User: The target is a DUF306 domain-containing protein from Pseudomonadota.

Target sequence: MFNRTAKLTGMMILALMLTGCVSSGGIDPAVGNWNVVAVSALGTDEQTIVINNDMTGLLKAQGQDFTLRNVVSDSGALTFDVTFSIQGIDISAKFMGAIDGDAIKGELVTQFGNASVTGSRES

Starting nanobody, numbered sequentially: QVQLQESGGGLVQAGGSLRLSCAASGSDVSDDDVGWYRQAPGKQREFVAISFPGRTVYAGSVKGRFTISRDNAKNTVYLQMNSLEPEDTAVYYCNVMRPDDDYWGQGTQVTVSA

Here is the predicted structure of the unmutated complex.
């Protein structure tokens, strides 16, 4: 834990967070904060997806932050893995979807069911 | 209140083509983002393509081979699938996701033989 300096250093590279899109050469279109709604058999949940320039990120849901893994953005296709904790049970999920400009849409897929995700870039 | 019905699936040899149709009724979907997803036996459902107003985004595995088009007068979205591979074998679903509503068709089977 305390001797994991390389992980902390990698995590703490703060991407320059630009408001609005940067269209040439600098920042992946997936980078930013995304306000989304997840619709599943459990109901509707408002969440925030944060994608950083180094392809790290967070899913903010239910007042908690969950670290994203394996974030890949390629020509508007976006995928990542995340593990939720619900009532002490870990649920592994994969997001598979797409972004275009300020729009995001896709699915969070788990072994227990899927959630449809729609949303937009924050500001 | 939106009903979606896929059609056009079938058996095709590798290298062949199919065109899938997603006919919408109950509501006009010309201003919606319409997506195509697929699910092979024993696998998770995966994204194939999503048509946004400005452009269509394709999964890497189908990019260059699949194309979405629309006929808004018929309230219908198409998925043209070319250069089909056995790995494309799946049930294909069209989808309209609105913020509070999630609409899926029943699916159409595509089977690609070697």
């Amino acid at each position: 834990m305390f001797n994991r300096t390389a992980k902390l250093t990698g995590m703490m590279i703060l991407a320059l967070m630009l408001t609005g899109c940067v269209s040439s050469g600098g920042i992946d279109p997936a980078v930013g904060n995304w306000n989304v709604v997840a619709v599943s058999a459990l109901g509707t949940d408002e969440q925030t997806i944060v994608i950083n320039n180094d392809m790290t990120g967070l899913l903010k849901a239910q007042g908690q932050d969950f670290t994203l893994r394996n974030v890949v953005s390629d020509s508007g296709a976006l995928t990542f893995d995340v593990t939720f904790s619900i009532q002490g049970i870990d649920i592994s999920a994969k997001f598979m979807g797409a972004i275009d400009g300020d729009a995001i849409k896709g699915e969070l897929v788990t072994q227990f069911g899927n959630a449809s995700v729609t949303g937009s870039r924050e500001s | 209140q939106v009903q979606l019905q896929e059609s056009g699936g079938g058996l095709v040899q590798a290298g062949g083509s199919l065109r899938l149709s997603c006919a919408a009724s109950g509501s006009d979907v010309s201003d919606d983002d319409v997506g195509w997803y697929r699910q092979a036996p024993g696998k998770q459902r995966e994204f194939v393509a999503i048509s946004f107003p400005g452009r269509t985004v394709y999964a890497g595995s189908v990019k260059g081979r699949f194309t979405i088009s629309r006929d808004n007068a018929k309230n219908t979205v198409y998925l043209q699938m070319n250069s089909l591979e056995p790995e494309d074998t799946a049930v294909y679903y069209c989808n309209v996701m609105r913020p509070d509503d999630d609409y899926w068709g029943q699916g159409t089977q595509v089977t690609v033989s070697a």

Reply: Every structure and effect described here is computed, not measured.

User: The binder's Gly54 grazes target Asp100, while Met97 hydrogen-bonds through the backbone to target Lys105 and packs against it, Gly106, Ser116 and Thr118. With lysine in place of Gly54 and tryptophan in place of Met97, is binding stronger or weaker?

Reply: Much weaker, by prediction, and no reliable pose emerges. Tryptophan may be too bulky for methionine's spot against the target's strands, though the lysine could also be responsible.

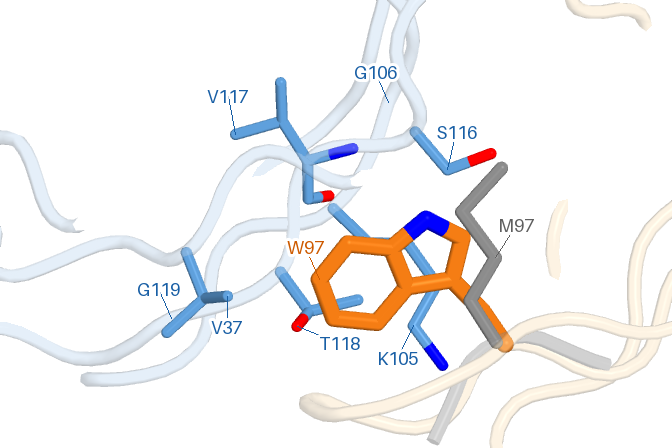
Tryptophan in place of Met97 near target Lys105, Gly106 and Ser116, overlaid on the parent's pose, with old side chain gray, new orange and target blue. Dashes in these pictures mark polar contacts in a single prediction; the text follows the consensus of the predictions, so the two can differ.

User: The binder's Asp33 forms a salt bridge with target Lys105, and Phe52 rests on target Ala98, Ile99, Asp100, Ala103 and Lys105. Do serine in place of Asp33 and tryptophan in place of Phe52 help it stick?

Reply: No, predicted binding is far worse, with no trustworthy placement. Serine gives up the charge pairing, and the larger ring may not fit.

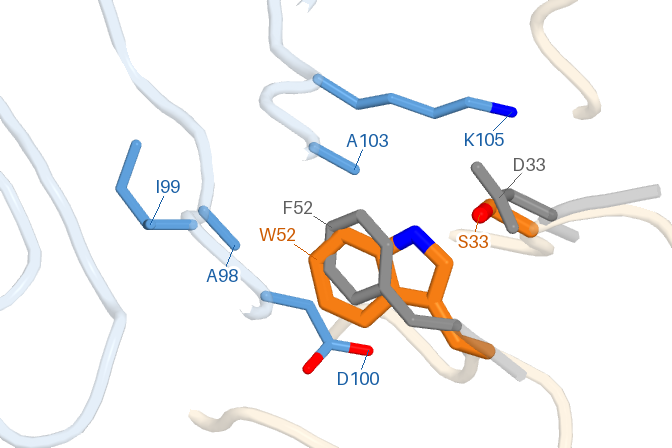
Tryptophan in place of Phe52 and serine in place of Asp33, by target Ala98, Asp100 and Lys105.

User: Would glutamate in place of Asp33 and tyrosine in place of Met97, both at target Lys105, be preferred over the parent?

Reply: No, the parent is predicted to bind far better, and the mutant has no dependable pose. Glutamate keeps the charge, so its extra length or tyrosine's rigid ring may be the trouble.

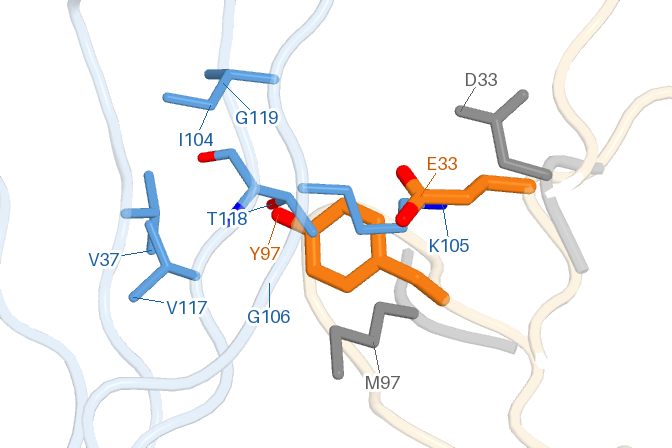
Tyrosine in place of Met97 and glutamate in place of Asp33, overlaid on the parent's pose near target Lys105 and Gly106.

User: The binder's Ile50, like Phe52, contacts target Ala98 and Lys105. What's the likely effect of valine in place of Ile50 and histidine in place of Phe52?

Reply: A large predicted loss, leaving the docking uncertain. Both side chains shrink and histidine is more polar, which may leave the surface around target Ala98 poorly covered.

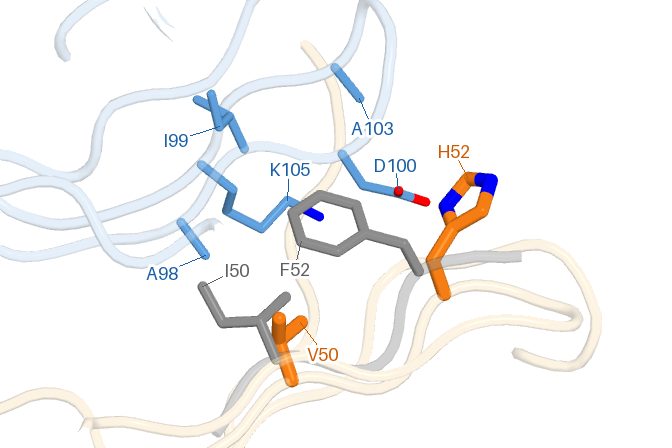
Histidine in place of Phe52 and valine in place of Ile50, overlaid on the parent's pose near target Ala98 and Lys105.

User: True or false: with glutamine in place of both Asp33 and Met97, the binder's partners for target Lys105, it binds less well than the parent.

Reply: True, far less well in the prediction, with no convincing pose. Losing a negative charge and a nonpolar side chain together plausibly undermines the hold on that lysine.

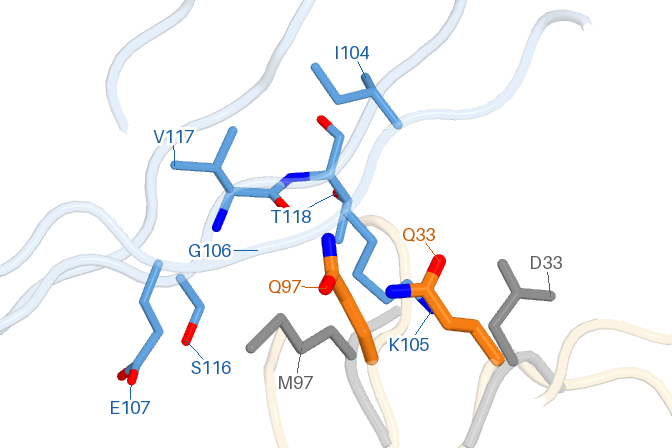
Glutamine in place of Met97 and Asp33, overlaid on the parent's pose near target Lys105 and Ser116.

User: The binder's Arg55 makes a salt bridge with target Asp100, and Tyr58 brushes target Ala77. Would asparagine in place of Arg55 and glycine in place of Tyr58 improve our hit?

Reply: No, a major predicted setback, without a settled pose. The lost charge pair could matter, or glycine could loosen the binder's strand beside CDR2.

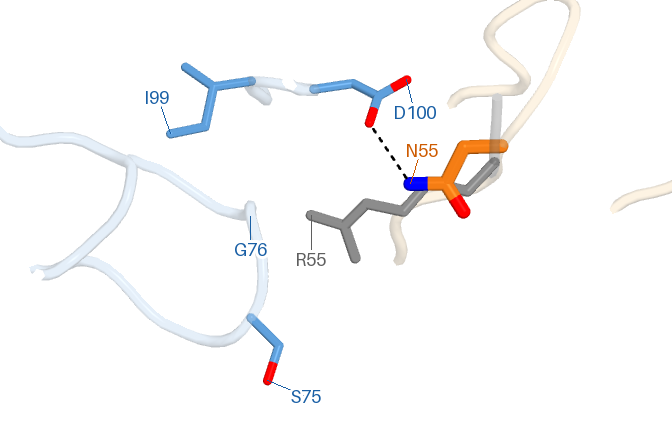
Asparagine in place of Arg55, near target Ser75 and Asp100.

User: In CDR3, Arg98 grazes target Thr118, and Asp102 packs against and hydrogen-bonds to target Ser116. With leucine in place of Arg98 and serine in place of Asp102, stronger or weaker?

Reply: Stronger, as predicted, so this mutant becomes the parent. Ser102 keeps the hydrogen bond, and Leu98 lightly touches target Val39 and Thr118. Uncharged side chains may suit this uncharged patch, but neither swap can be credited alone.

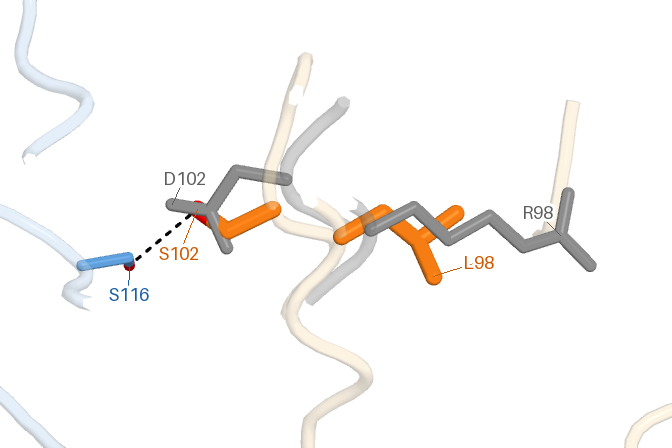
Serine in place of Asp102 and leucine in place of Arg98, with target Ser116.

User: The binder's Val57 sits against target Gly76, Ala77 and Ala98, and Pro99 skims target Val37, Val39 and Thr118. Do tyrosine in place of Val57 and arginine in place of Pro99 improve binding?

Reply: No, they make predicted binding much worse, and no reliable complex forms. Tyrosine may crowd a close approach to small target residues, while losing proline may relax CDR3.

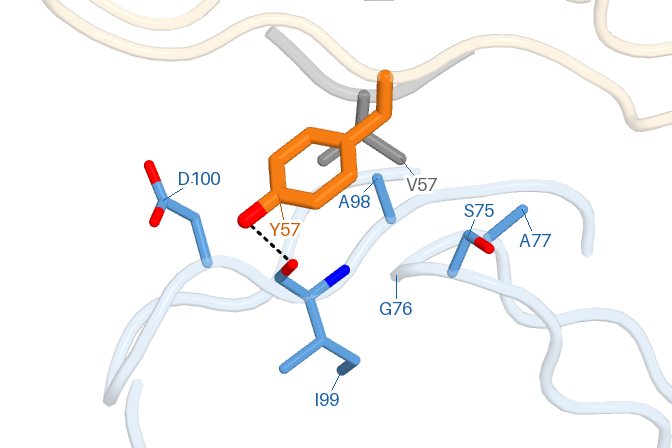
Tyrosine in place of Val57, near target Gly76, Ala77 and Ala98.

User: Arg55 now bonds to the backbone of target Ser75 as well as pairing with target Asp100. The binder's own Asp100 grazes target Val39. Would asparagine in place of Arg55 and glutamate in place of binder Asp100 be preferred?

Reply: Yes, this mutant is predicted to bind better and becomes the parent. Asn55 packs against and hydrogen-bonds to target Asp100, while Glu100 brushes target Val39 and Thr44. The salt bridge thus looks dispensable. That casts suspicion on glycine at binder position 58 in the earlier mutant, although the parent differed then.

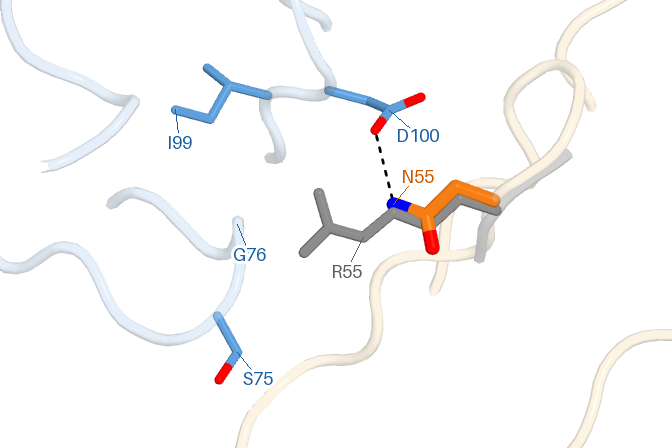
Asparagine in place of Arg55, with target Ser75 and Asp100.

User: Ile50 lies against target Ala98 and Lys105, and Gly54 has no consistent target contact. What's the likely effect of aspartate in place of Ile50 and arginine in place of Gly54?

Reply: A predicted gain, and both swaps carry forward. Asp50 forms a salt bridge with target Lys105, while Arg54 only grazes target Asp100. The binder's Asp33 trades its salt bridge for a backbone hydrogen bond to Lys105, and Met97 loses its backbone bond but packs against that lysine. Asp50 may be the better-placed countercharge, though the arginine could contribute.

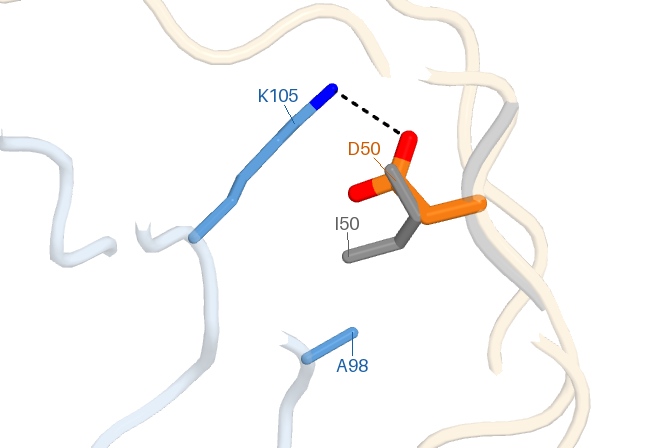
Aspartate in place of Ile50, with target Ala98 and Lys105.

User: Val57 contacts target Gly76 and Ala98, and Met97 contacts target Lys105, Gly106 and Ser116. True or false: isoleucine in place of Val57 and arginine in place of Met97 weaken binding.

Reply: True, sharply so in the prediction, with no credible pose. Arginine brings positive charge beside target Lys105, and even isoleucine's extra carbon might crowd its site.

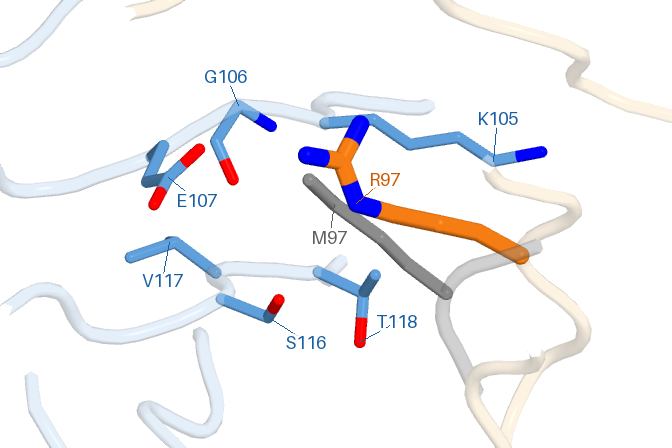
Arginine in place of Met97, near target Lys105, Gly106 and Ser116.

User: The binder's Gly35 just reaches target Lys105, and Phe52 still covers the patch around target Ala98. Would tyrosine in place of Gly35 and histidine in place of Phe52 improve our hit?

Reply: No, a large predicted setback. The binder docks differently, and neither new residue keeps a consistent target contact. Tyrosine may fill the space Lys105 needs, and histidine may replace phenylalanine's packing poorly.

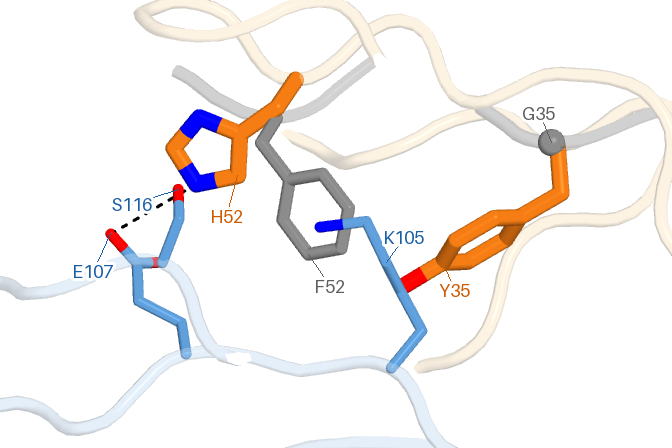
Histidine in place of Phe52 and tyrosine in place of Gly35 near target Lys105, Glu107 and Ser116, with the parent overlaid on the new pose.

User: The binder's Glu100 brushes target Val39, and Ser102 hydrogen-bonds to target Ser116. With aspartate in place of Glu100 and arginine in place of Ser102, stronger or weaker?

Reply: Much weaker, by prediction. The aspartate still brushes Val39, but Arg102 lies against Ser116 without the hydrogen bond. Target Lys105 also rearranges its contacts, regaining the salt bridge to binder Asp33 and moving a backbone bond from Asp33 to binder Ser51. The bulky arginine seems the likelier cause.

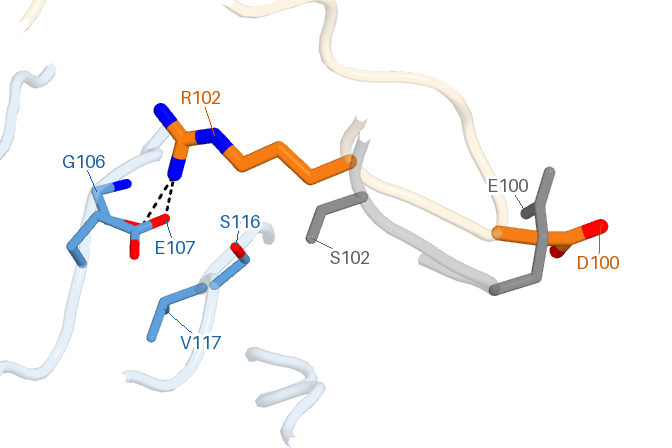
Arginine in place of Ser102 and aspartate in place of Glu100, near target Glu107 and Ser116.

User: Do arginine in place of Phe52, by target Ala98 and Lys105, and glutamine in place of Ser102, by target Ser116, help it stick?

Reply: No, computed binding is far worse and the pose unresolved. Arginine could pair with target Asp100, but loses the ring and may repel Lys105. Glutamine may be too long for serine's hydrogen bond.

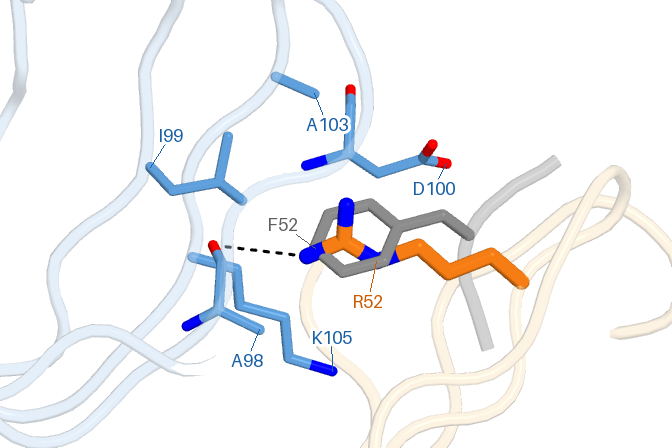
Arginine in place of Phe52, near target Ala98, Asp100 and Lys105.

User: The binder's Asn95 lightly touches target Lys105, which Phe52 packs against. Would glycine in place of Phe52 and tyrosine in place of Asn95 be preferred?

Reply: No, the predictions strongly favor the parent and cannot place the mutant reliably. Glycine removes the ring's packing entirely, and tyrosine may crowd the lysine.

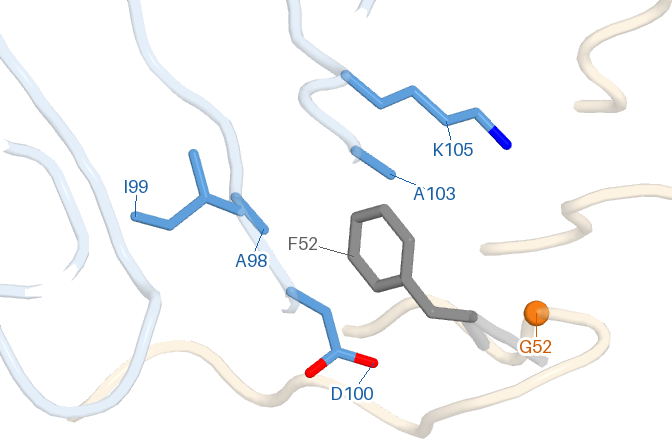
Glycine in place of Phe52, overlaid on the parent's pose near target Ala98, Ala103 and Lys105.

User: Leu98 skims target Val39 and Thr118. What's the likely effect of isoleucine in place of both Leu98 and Phe52, the ring over target Ala98?

Reply: A large predicted loss, with no dependable pose. Both sites stay hydrophobic, so shape may matter: a branched chain probably cannot reproduce a flat ring's coverage. The Leu98 swap could also contribute.

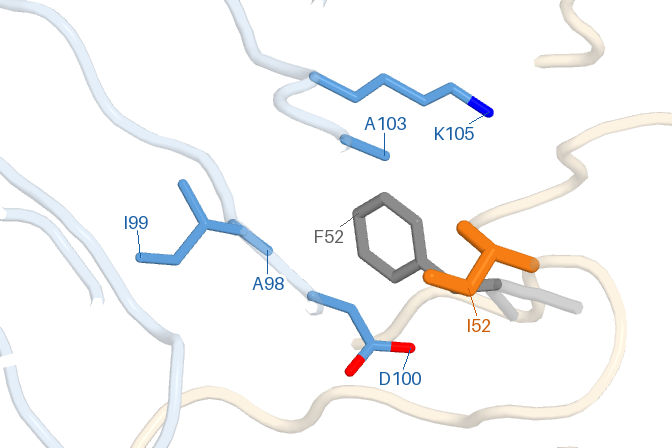
Isoleucine in place of Phe52, overlaid on the parent's pose near target Ala98, Ile99 and Lys105.

User: Asn95 and Glu100 only graze target Lys105 and Val39, respectively. True or false: threonine in place of Asn95 and aspartate in place of Glu100 weaken binding.

Reply: False; predicted binding is about the same, and the parent stays. Thr95 has no consistent contact, and the aspartate brushes target Val39 and Thr44. Target Lys105 loses its backbone bond with binder Asp33 and its packing with Met97, at no apparent cost. Since aspartate is tolerated here, Arg102 probably drove the earlier loss.

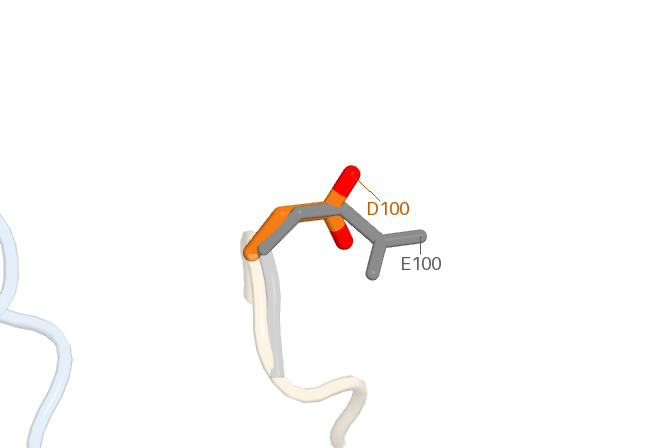
Aspartate in place of Glu100, with no target residue close enough to draw.

User: Pro99 skims target Val37, Val39, Thr44 and Thr118. Would tyrosine in place of Pro99, with lysine in place of Phe52 beside target Lys105, improve our hit?

Reply: No, a severe predicted setback, with no trustworthy pose. Lysine removes the ring and puts like charges together, while tyrosine may reshape CDR3.

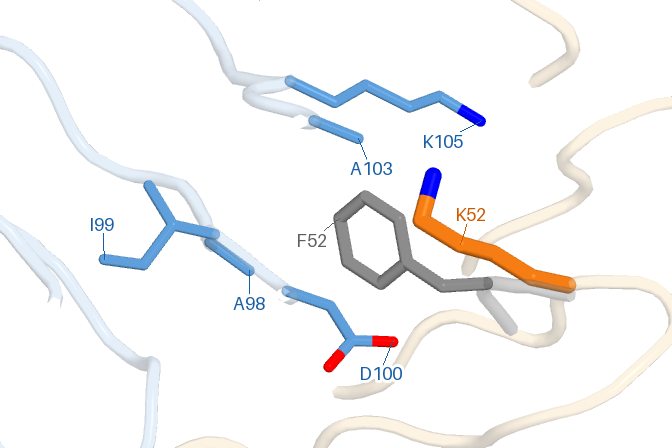
Lysine in place of Phe52, overlaid on the parent's pose near target Ala98, Asp100 and Lys105.

User: Which design is best overall?

Reply: The parent carrying Asp50, Arg54, Asn55, Leu98, Glu100 and Ser102. It is predicted to bind far better than the starting design, with a confidently modelled interface.

Final sequence: QVQLQESGGGLVQAGGSLRLSCAASGSDVSDDDVGWYRQAPGKQREFVADSFPRNTVYAGSVKGRFTISRDNAKNTVYLQMNSLEPEDTAVYYCNVMLPEDSYWGQGTQVTVSA

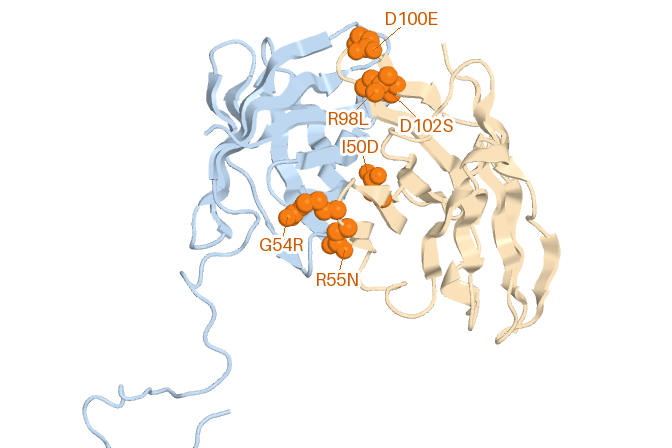
The whole final complex, target pale blue and binder pale orange, with side chains that differ from the start as orange spheres.

User: What does this target want from a binder?

Reply: The predictions favor surrounding target Lys105 with an acidic partner at binder position 50 and packing from Asp33, Phe52 and Met97. They favor phenylalanine at 52 over the target's Ala98 patch, flexible methionine at 97, compact valine at 57, and a small hydrogen-bonding residue at 102 for target Ser116. Neutral asparagine suffices at 55, facing target Asp100.

The nanobody's framework supplies further contacts, none tested by a swap. Tyr37, Arg45 and Trp104 meet target Glu107, Arg45 through a salt bridge. Glu46 and Phe47 lie against target Met96, Gln44 meets target Val109, and Lys63 hydrogen-bonds to target Ser75.

The predictions argue against replacing the binder's Phe52 or Met97, enlarging positions 35, 57 or 102, or adding positive charge beside target Lys105. Every swap came paired with another, so these single-position preferences remain inferences.